# Editing an antibody Fv against a lytic transglycosylase domain-containing protein

Target sequence: MVVAASAQSRVPERLTYAMVRAESAGDPTALSRTGAMGLMQLMPQTARAYRVDDPYDPWQNLVGGTRYLHDLLARYHGNVTLAVAAYNAGPRAVDRYRGIPPFTETRAYVSRVLRDLGS

Starting Fv: VH: QVQLPESGPRLVKPSETLSLTCSVSGESISRRIIQWTWIRQHPGKGLEWIGNIFPRGVTEYSPSLKTRLTISIDTSKNQFYLRLNSATAADTAVYYCARDGSSSRKGSRFDFGMDVWGQGTTVTVSS VL: DIVMTQSPLSLPVTPGEPASISCRSSQSLQLIVGKNLLDWYLQKPGQSPQLLIYLASNRASGVPDRFSGSGSGTYFTLKISRVEAEDVGVYYCMQTLDAPYTFGQGTKVEIK

In silico complex, binder last:
């Protein structure tokens, strides 16, 4: 599923794998304390924006999540670090701080994803 | 047909707790993709979002109310609840419960948003 | 908080004529390009609100096609191509991008 969704959304599959591990550890039923859902931890508003009917369905979640990731990569001109930061903190925060926001969670998330991606 | 009747005391004294129940009929409150929402409307005014709850108990609260606000869910009774402590006259309103994140439609399309609302219940906070 | 400002606040209409309501937000409602988290609701007299439009431009099921939504960023419009008597009530825009999720003040549509 990750390979197919990544190909369909035109994002690197290794990046998708790293993000799935960081977001949910591969648990398609994950629900965070802030309402993020499924494999790529889609917030309700993101799931709505990408018309994900069932964010706990592995395929729907991966397609929605990789499409969001694609659009973030396009926004940041292929800058993976900024796209990953925006996935966690939202593009408004990345734009406001002109880089990785000074949020402990976001910095840790970016570091974890980039470390995994470099393996 | 999904229905969301609200119930609870219509008169609350200042400093007391405002408590409301939304009884969900026509579907399970534990549908994993549905958020359950409280909205209120002050007399002669517009709509104000109060908060949401997921079936597994994750909540999101309006910052202006969060210090007094508890939203909870009982899946065995198919109900979710609003509890607002330390009521004041400013809490006088019509209170609605609503379903957010709709997926139950005829055909193959889903609507996103609050597509089912209760009929509303008026709560007056007065001495 | 994202402030939603509707115009006009009162809109007297003649049945059969078009109507237009605007909604302006204090911040962009774009999650990303092409994804605007703005909904429209109608509250008819004595009734609960009902969903009309979601994601700026998608009509909810059962909503007549005389209703249309458009706009992006900070400026959005609801249009009724030919007003009918049943369209009277108060129209609200709502942003769903950031908590607290906020409504406009409402536009009261009524027959002249």
């Amino acid at each position: 599923m990750v390979v197919a969704a990544s190909a369909q959304s035109r994002v690197p599959e290794r990046l998708t794998y790293a993000m799935v591990r960081a977001e949910s550890a591969g648990d398609p039923t994950a629900l965070s304390r802030t309402g993020a859902m499924g494999l790529m931890q889609l917030m309700p508003q993101t799931a709505r924006a990408y018309r994900v009917d069932d964010p706990y369905d592995p395929w729907q979640n991966l397609v929605g999540g990789t499409r969001y990731l694609h659009d973030l990569l396009a926004r940041y001109h292929g800058n993976v670090t900024l796209a990953v930061a925006a996935y966690n903190a939202g593009p408004r925060a990345v734009d406001r701080y002109r880089g990785i926001p000074p949020f402990t969670e976001t910095r840790a998330y970016v570091s974890r994803v980039l470390r995994d991606l470099g393996s | 047909q999904v229905q969301l009747p609200e119930s609870g005391p219509r008169l609350v004294k200042p400093s007391e707790t405002l408590s409301l129940t939304c009884s969900v009929s026509g579907e399970s409150i534990s549908r994993r993709i549905i958020q359950w929402t409280w909205i209120r409307q002050h007399p002669g005014k517009g709509l104000e979002w109060i908060g949401n709850i997921f079936p597994r108990g994750v909540t999101e609260y309006s910052p202006s109310l969060k210090t007094r606000l508890t939203i909870s869910i009982d899946t065995s009774k198919n109900q979710f609840y609003l509890r607002l402590n330390s009521a004041t006259a400013a809490d006088t309103a019509v209170y609605y419960c609503a379903r957010d994140g709709s997926s139950s439609r005829k055909g193959s399309r889903f609507d996103f948003g609050m597509d089912v609302w209760g009929q509303g219940t008026t709560v007056t906070v007065s001495s | 908080d994202i402030v939603m400002t509707q115009s006009p606040l009162s809109l007297p209409v003649t049945p059969g004529e078009p109507a237009s309501i605007s909604c302006r937000s204090s911040q962009s409602l774009q999650l990303i390009v092409g994804k605007n988290l703005l909904d429209w609701y109608l509250q008819k007299p004595g009734q609960s609100p009902q969903l009309l439009i979601y994601l700026a431009s998608n009509r909810a099921s059962g909503v007549p096609d005389r209703f249309s939504g458009s706009g992006s960023g900070t400026y959005f419009t609801l249009k009724i191509s030919r007003v009918e008597a049943e369209d009277v009530g108060v129209y609200y825009c709502m942003q769903t991008l950031d908590a607290p999720y906020t409504f406009g003040q409402g536009t009261k549509v009524e027959i002249k």

The site centres on the target's helical stretch P44–Y50, with loops T29–M37 and R51–D57 and further helical residues including Y68, D71, R75 and R92. Numbering is sequential along each chain. All structures and binding changes are computed, not measured. Each round edits the best design so far, called the reference, and is compared with it.

## 1. Heavy R56Y/light L37V

With heavy R56Y/light L37V, the Fv is predicted to bind far worse. In the reference, heavy R56 in CDR-H2 hydrogen-bonds to the backbone of target T29 and lies against target L31, while light L37 in CDR-L1 meets target Q45. The variant has no reliable pose, and neither edit can be singled out.

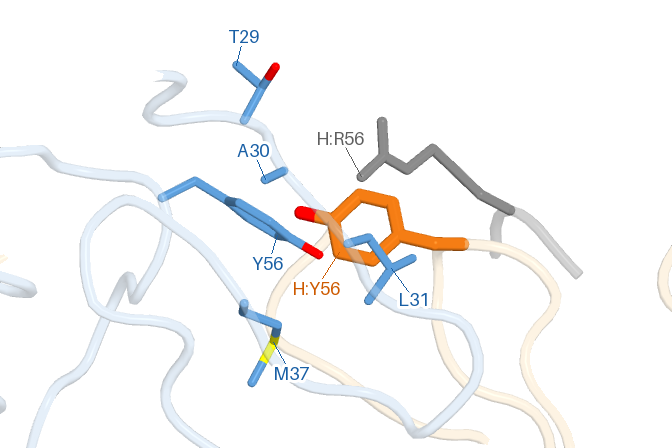
Heavy R56Y overlaid on the reference pose near target T29, A30 and L31, with the old side chain gray, the new orange and the target blue. Each close-up shows one of several predicted models, with close polar atoms joined by dashes; only those that persist from model to model count as bonds in the text.

## 2. Light A99Y

Light A99Y is predicted to bind better and becomes the reference. This CDR-L3 alanine has no stable contact, whereas tyrosine just reaches target P44. Light L37 also gains contact with target R48, so the ring may help partly by settling its neighbours.

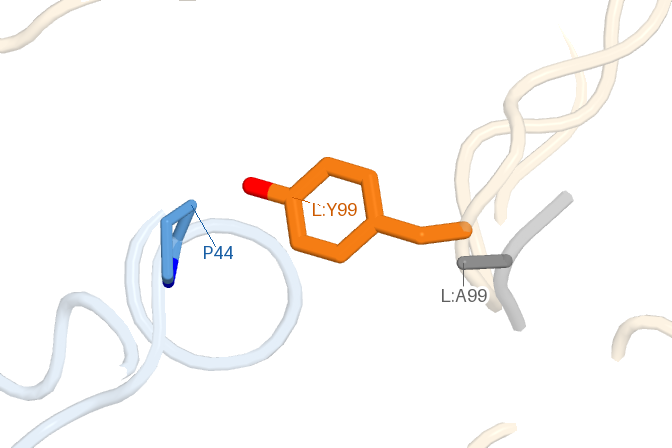
Light A99Y beside target P44.

## 3. Heavy R56Y/D100Q

Predicted binding is far worse for heavy R56Y/D100Q, which cannot be placed with confidence. Besides replacing the arginine again, it neutralises the CDR-H3 aspartate that forms a salt bridge with target R48. Either loss could be responsible.

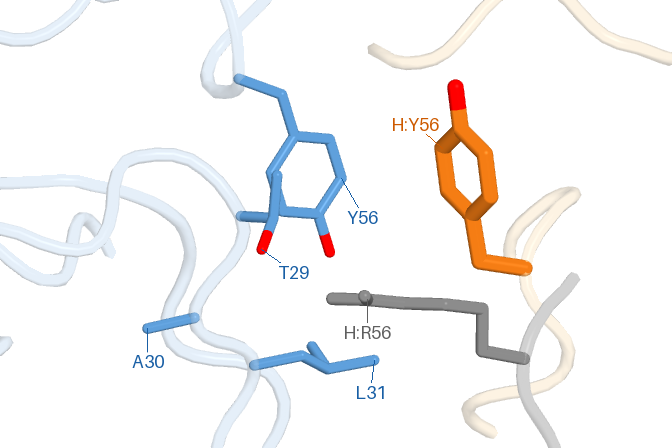
Heavy R56Y near target T29, L31 and Y56.

## 4. Light I32R/D98E

The pair light I32R/D98E is also predicted to bind far worse, without a dependable pose. In the reference, light I32 rests against target D71, L72 and R75, and light D98 pairs with target R92. Glutamate keeps the charge, whereas arginine brings a new one near R75, making I32R the likelier cause.

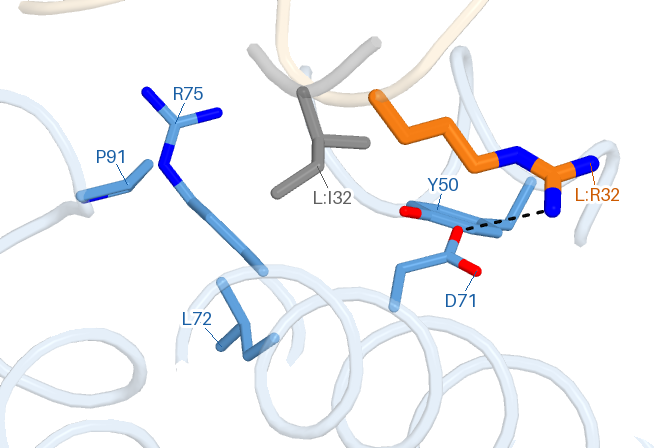
Light I32R among target D71, L72 and R75.

## 5. Light S28D/L55Y

Light S28D/L55Y gives far worse predicted binding and an uncertain pose. The backbone of light S28 originally hydrogen-bonds to target R92, and light L55 in CDR-L2 covers target R48 and A49. Tyrosine may be too bulky there, or aspartate may disturb CDR-L1.

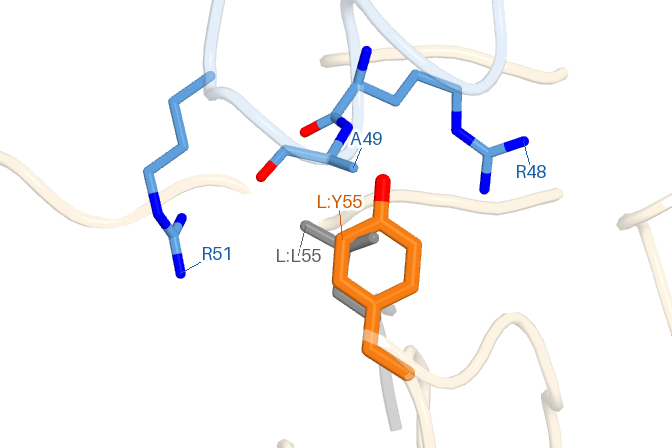
Light L55Y beside target R48, A49 and R51.

## 6. Heavy R32Y

Heavy R32Y is predicted to bind about as well as the reference, which stays. In CDR-H1, arginine's contact with target Y56 gives way to tyrosine's with target D54. Heavy I33 loses D54 while heavy F54 gains target P44, an apparently even exchange.

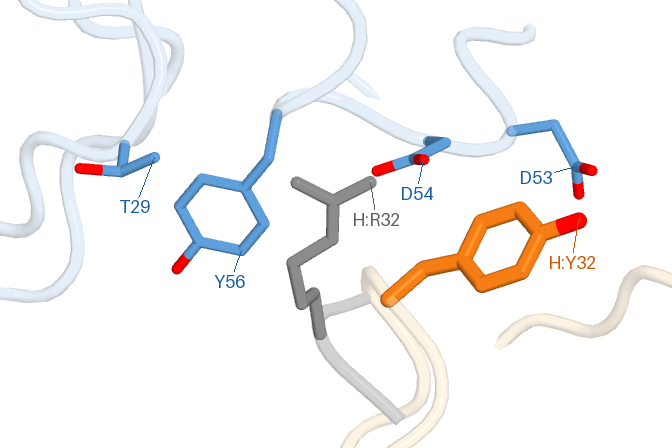
Heavy R32Y near target D53, D54 and Y56.

## 7. Heavy S103G/light Y54R

The heavy S103G/light Y54R variant is predicted to bind worse. Glycine gives up a glancing contact with target D53, and the light framework arginine puts positive charge beside target R51, which tyrosine only brushes. Heavy F112 shifts from target R51 and V52 toward A47, and light N58 loses its hydrogen bond to R51. Repulsion plausibly contributes, although glycine may also loosen CDR-H3.

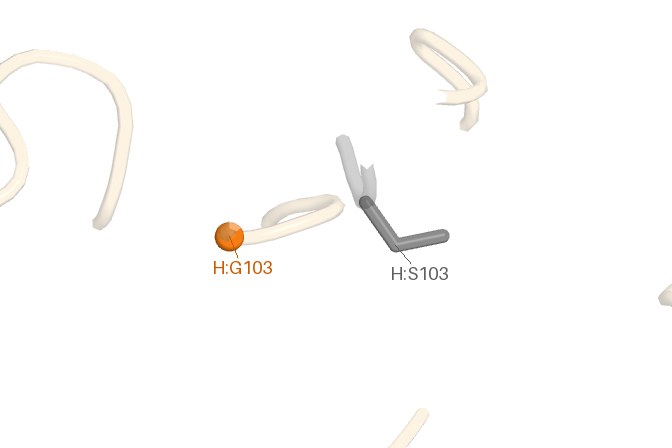
Heavy S103G, with the earlier binder overlaid on the new pose and no target residue near enough to draw.

## 8. Heavy F54S/R56T

Heavy F54S/R56T is predicted to bind far worse, and no convincing pose emerges. The reference's heavy F54 covers target L31, G35 and M37. Two short polar side chains probably cannot fill this largely nonpolar patch and still reach the T29 backbone.

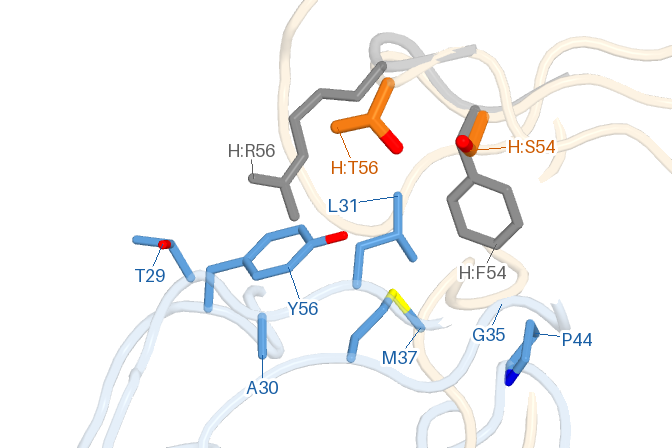
Heavy F54S/R56T overlaid on the reference pose near target T29, L31, G35 and M37.

## 9. Heavy R56M/light T96W

For heavy R56M/light T96W, the prediction is again far worse binding, with the pose unresolved. Methionine retains much of arginine's length but lacks its hydrogen-bond donors. Tryptophan may crowd target R48, which light T96 in CDR-L3 both touches and hydrogen-bonds to in the reference.

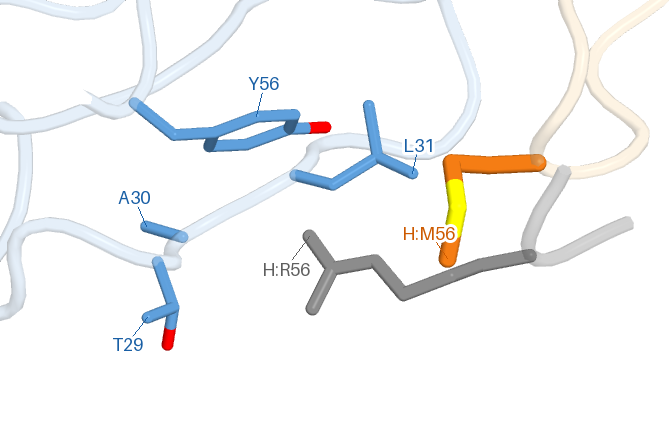
Heavy R56M near target T29, A30 and L31.

## 10. Heavy R56L

Heavy R56L alone is predicted to bind far worse. Leucine keeps the contact with target L31 but loses the hydrogen bond to T29, and heavy Q35 leaves target P44. Nonpolar packing seems insufficient here, and loss of this arginine may also explain rounds 1, 3, 8 and 9.

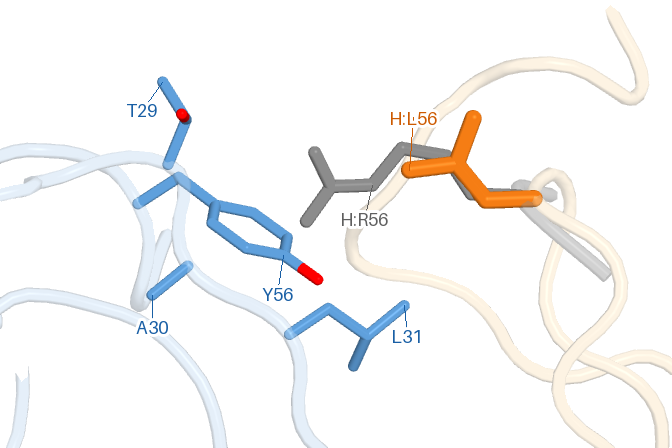
Heavy R56L beside target T29 and L31.

## 11. Heavy S102R/light L29V

Heavy S102R/light L29V is predicted to bind better, and both edits carry forward. The contacts do not explain why. In CDR-H3, serine's hydrogen bond to the backbone of target D53 disappears, and arginine sits near the like-charged target R48. Heavy I33 loses target P55, and light position 29 has no lasting contact before or after.

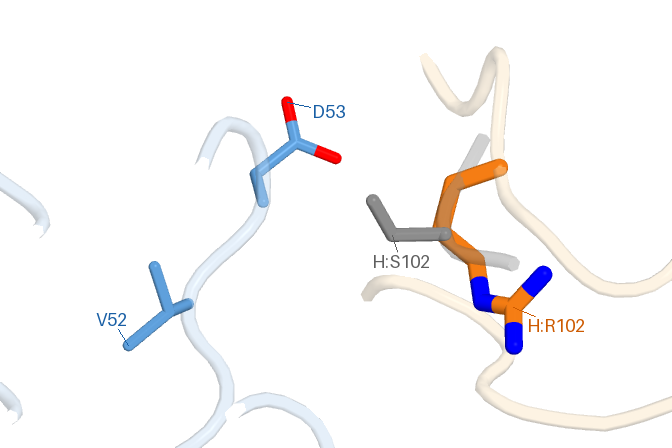
Heavy S102R near target V52 and D53.

## 12. Light N58D/D98E

Light N58D/D98E improves predicted binding and becomes the reference. In CDR-L2, aspartate turns a hydrogen bond with target R51 into a salt bridge, while glutamate preserves the bridge to target R92. Light L55 gains contact with R51, and light Y101 hydrogen-bonds to target R48. The new charge pair is a plausible cause, though not isolated. Tolerance of E98 here also points toward I32R in round 4.

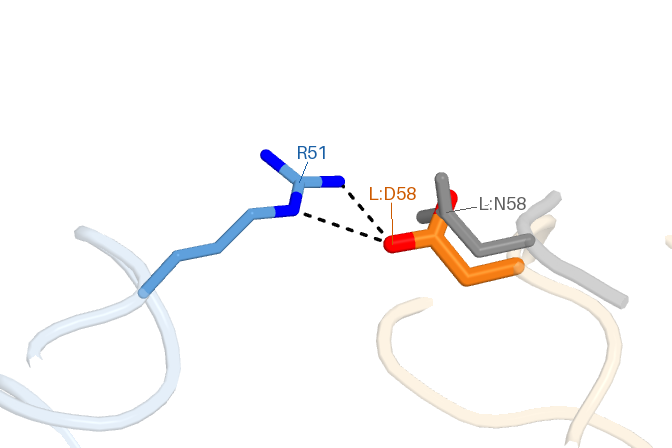
Light N58D beside target R51.

## 13. Heavy E60N/light I32V

Predicted binding is essentially unchanged by heavy E60N/light I32V, and neither is kept. Asparagine grazes target T34 where glutamate has no regular partner, and valine keeps target D71 while exchanging R75 for Y68. Added contacts from heavy F54 to target P44 and heavy V58 to T34 bring no evident benefit.

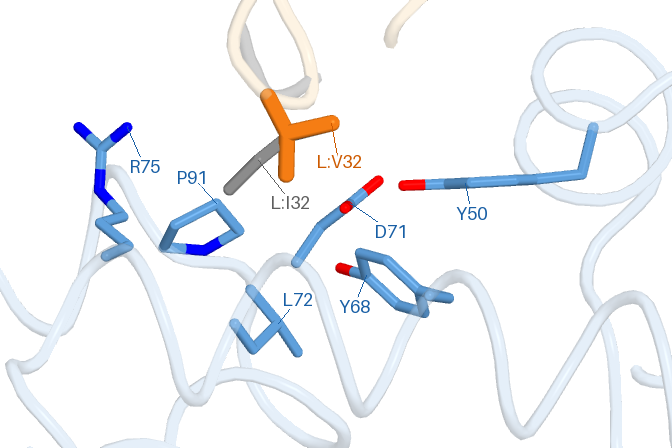
Light I32V among target Y68, D71 and R75.

## 14. Heavy F54Y/F112Y

Heavy F54Y/F112Y is predicted to bind about the same, so the reference stands. Heavy Y54 keeps the ring's contacts and hydrogen-bonds to the backbone of target G35. Heavy Y112 keeps target R48 and R51, loses V52, and hydrogen-bonds to D53 and the R51 backbone. These bonds may only repay the cost of removing water from the hydroxyls.

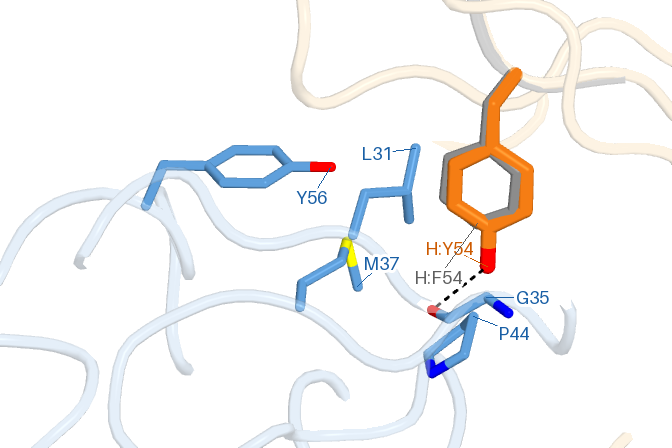
Heavy F54Y against target L31, G35 and M37.

## 15. Light D58N/Y99A

Restoring two starting residues, light D58N/Y99A is predicted to bind worse. The salt bridge to target R51 fades to a marginal contact, and the touch on target P44 disappears. Light L55 and Y101 lose their round 12 gains, which a salt bridge from light D39 to target R48 apparently cannot offset. This agrees with rounds 2 and 12 without separating the edits.

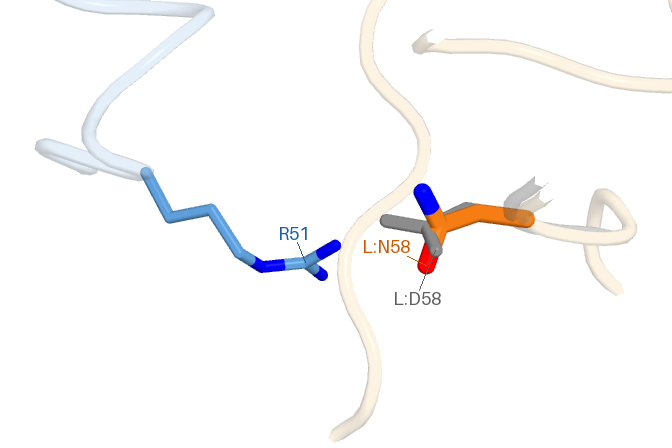
Light D58N near target R51.

## 16. Light I32V

On its own, light I32V makes no clear difference to predicted binding and is not adopted. Valine again trades target R75 for Y68 while keeping D71, and light K35 gains a hydrogen bond to the backbone of target A49. Either branched nonpolar side chain seems to fit.

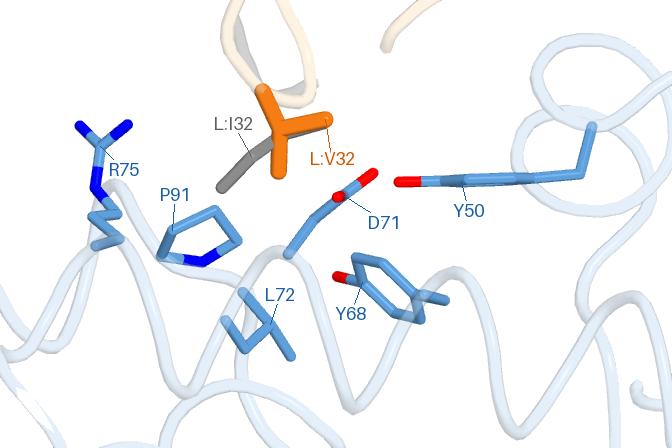
Light I32V near target Y68, D71 and R75.

## 17. Heavy R32V/light Y99V

Heavy R32V/light Y99V is predicted to bind far worse. In this reference, heavy R32 forms a salt bridge with target D54 and lies against target Y56, while light Y99 skims target P44. Neither valine holds a contact, and light Y101 loses its bond to target R48, despite small gains elsewhere. Since tyrosine is tolerated at heavy 32, lost reach may matter more than lost charge, though the edits are not separated.

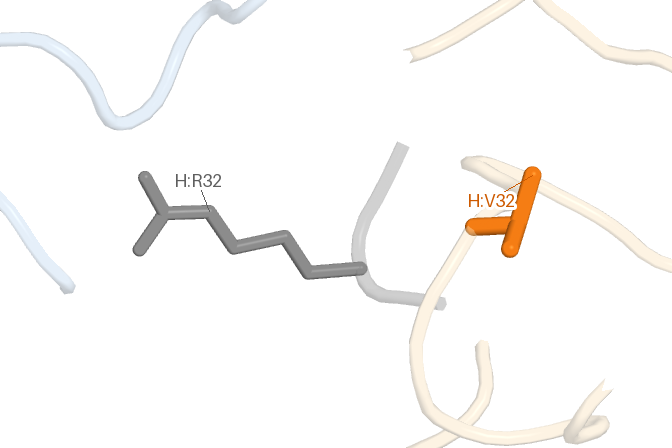
Heavy R32V, with the earlier binder overlaid on the new pose and no target residue within drawing range.

## The final design and what the target favors

The best design comes from round 12 and carries heavy S102R and light L29V/N58D/D98E/A99Y. It is predicted to bind far better than the start, with a confidently modelled interface.

Final Fv: VH: QVQLPESGPRLVKPSETLSLTCSVSGESISRRIIQWTWIRQHPGKGLEWIGNIFPRGVTEYSPSLKTRLTISIDTSKNQFYLRLNSATAADTAVYYCARDGRSSRKGSRFDFGMDVWGQGTTVTVSS VL: DIVMTQSPLSLPVTPGEPASISCRSSQSVQLIVGKNLLDWYLQKPGQSPQLLIYLASDRASGVPDRFSGSGSGTYFTLKISRVEAEDVGVYYCMQTLEYPYTFGQGTKVEIK

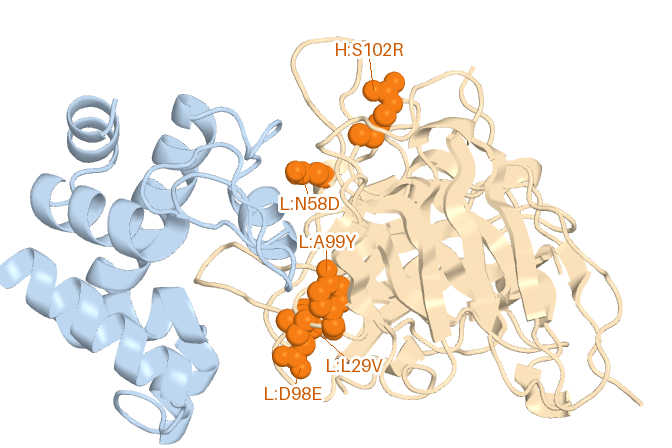
The final complex, with the target pale blue, the binder pale orange and side chains that differ from the start as orange spheres.

The predictions favor arginine at heavy 56, reaching the target's T29 backbone; every variant lacking it fares far worse. They also favor acidic partners for the target's arginines: heavy D100 for R48, light D58 for R51, and light D98 or E98 for R92, although none is tested alone.

Around these polar contacts, the modelled interface suits phenylalanine or tyrosine at heavy 54 and 112, isoleucine or valine at light 32, a large side chain at heavy 32, and tyrosine at light 99. Extra hydroxyl hydrogen bonds bring no predicted gain.

Paired edits suggest avoiding arginine at light 32 and 54, bulky rings at light 55 and 96, and small residues at heavy 32 and 54. The caution about positive charge is local, since heavy R102 lies near target R48 in the design predicted to bind best.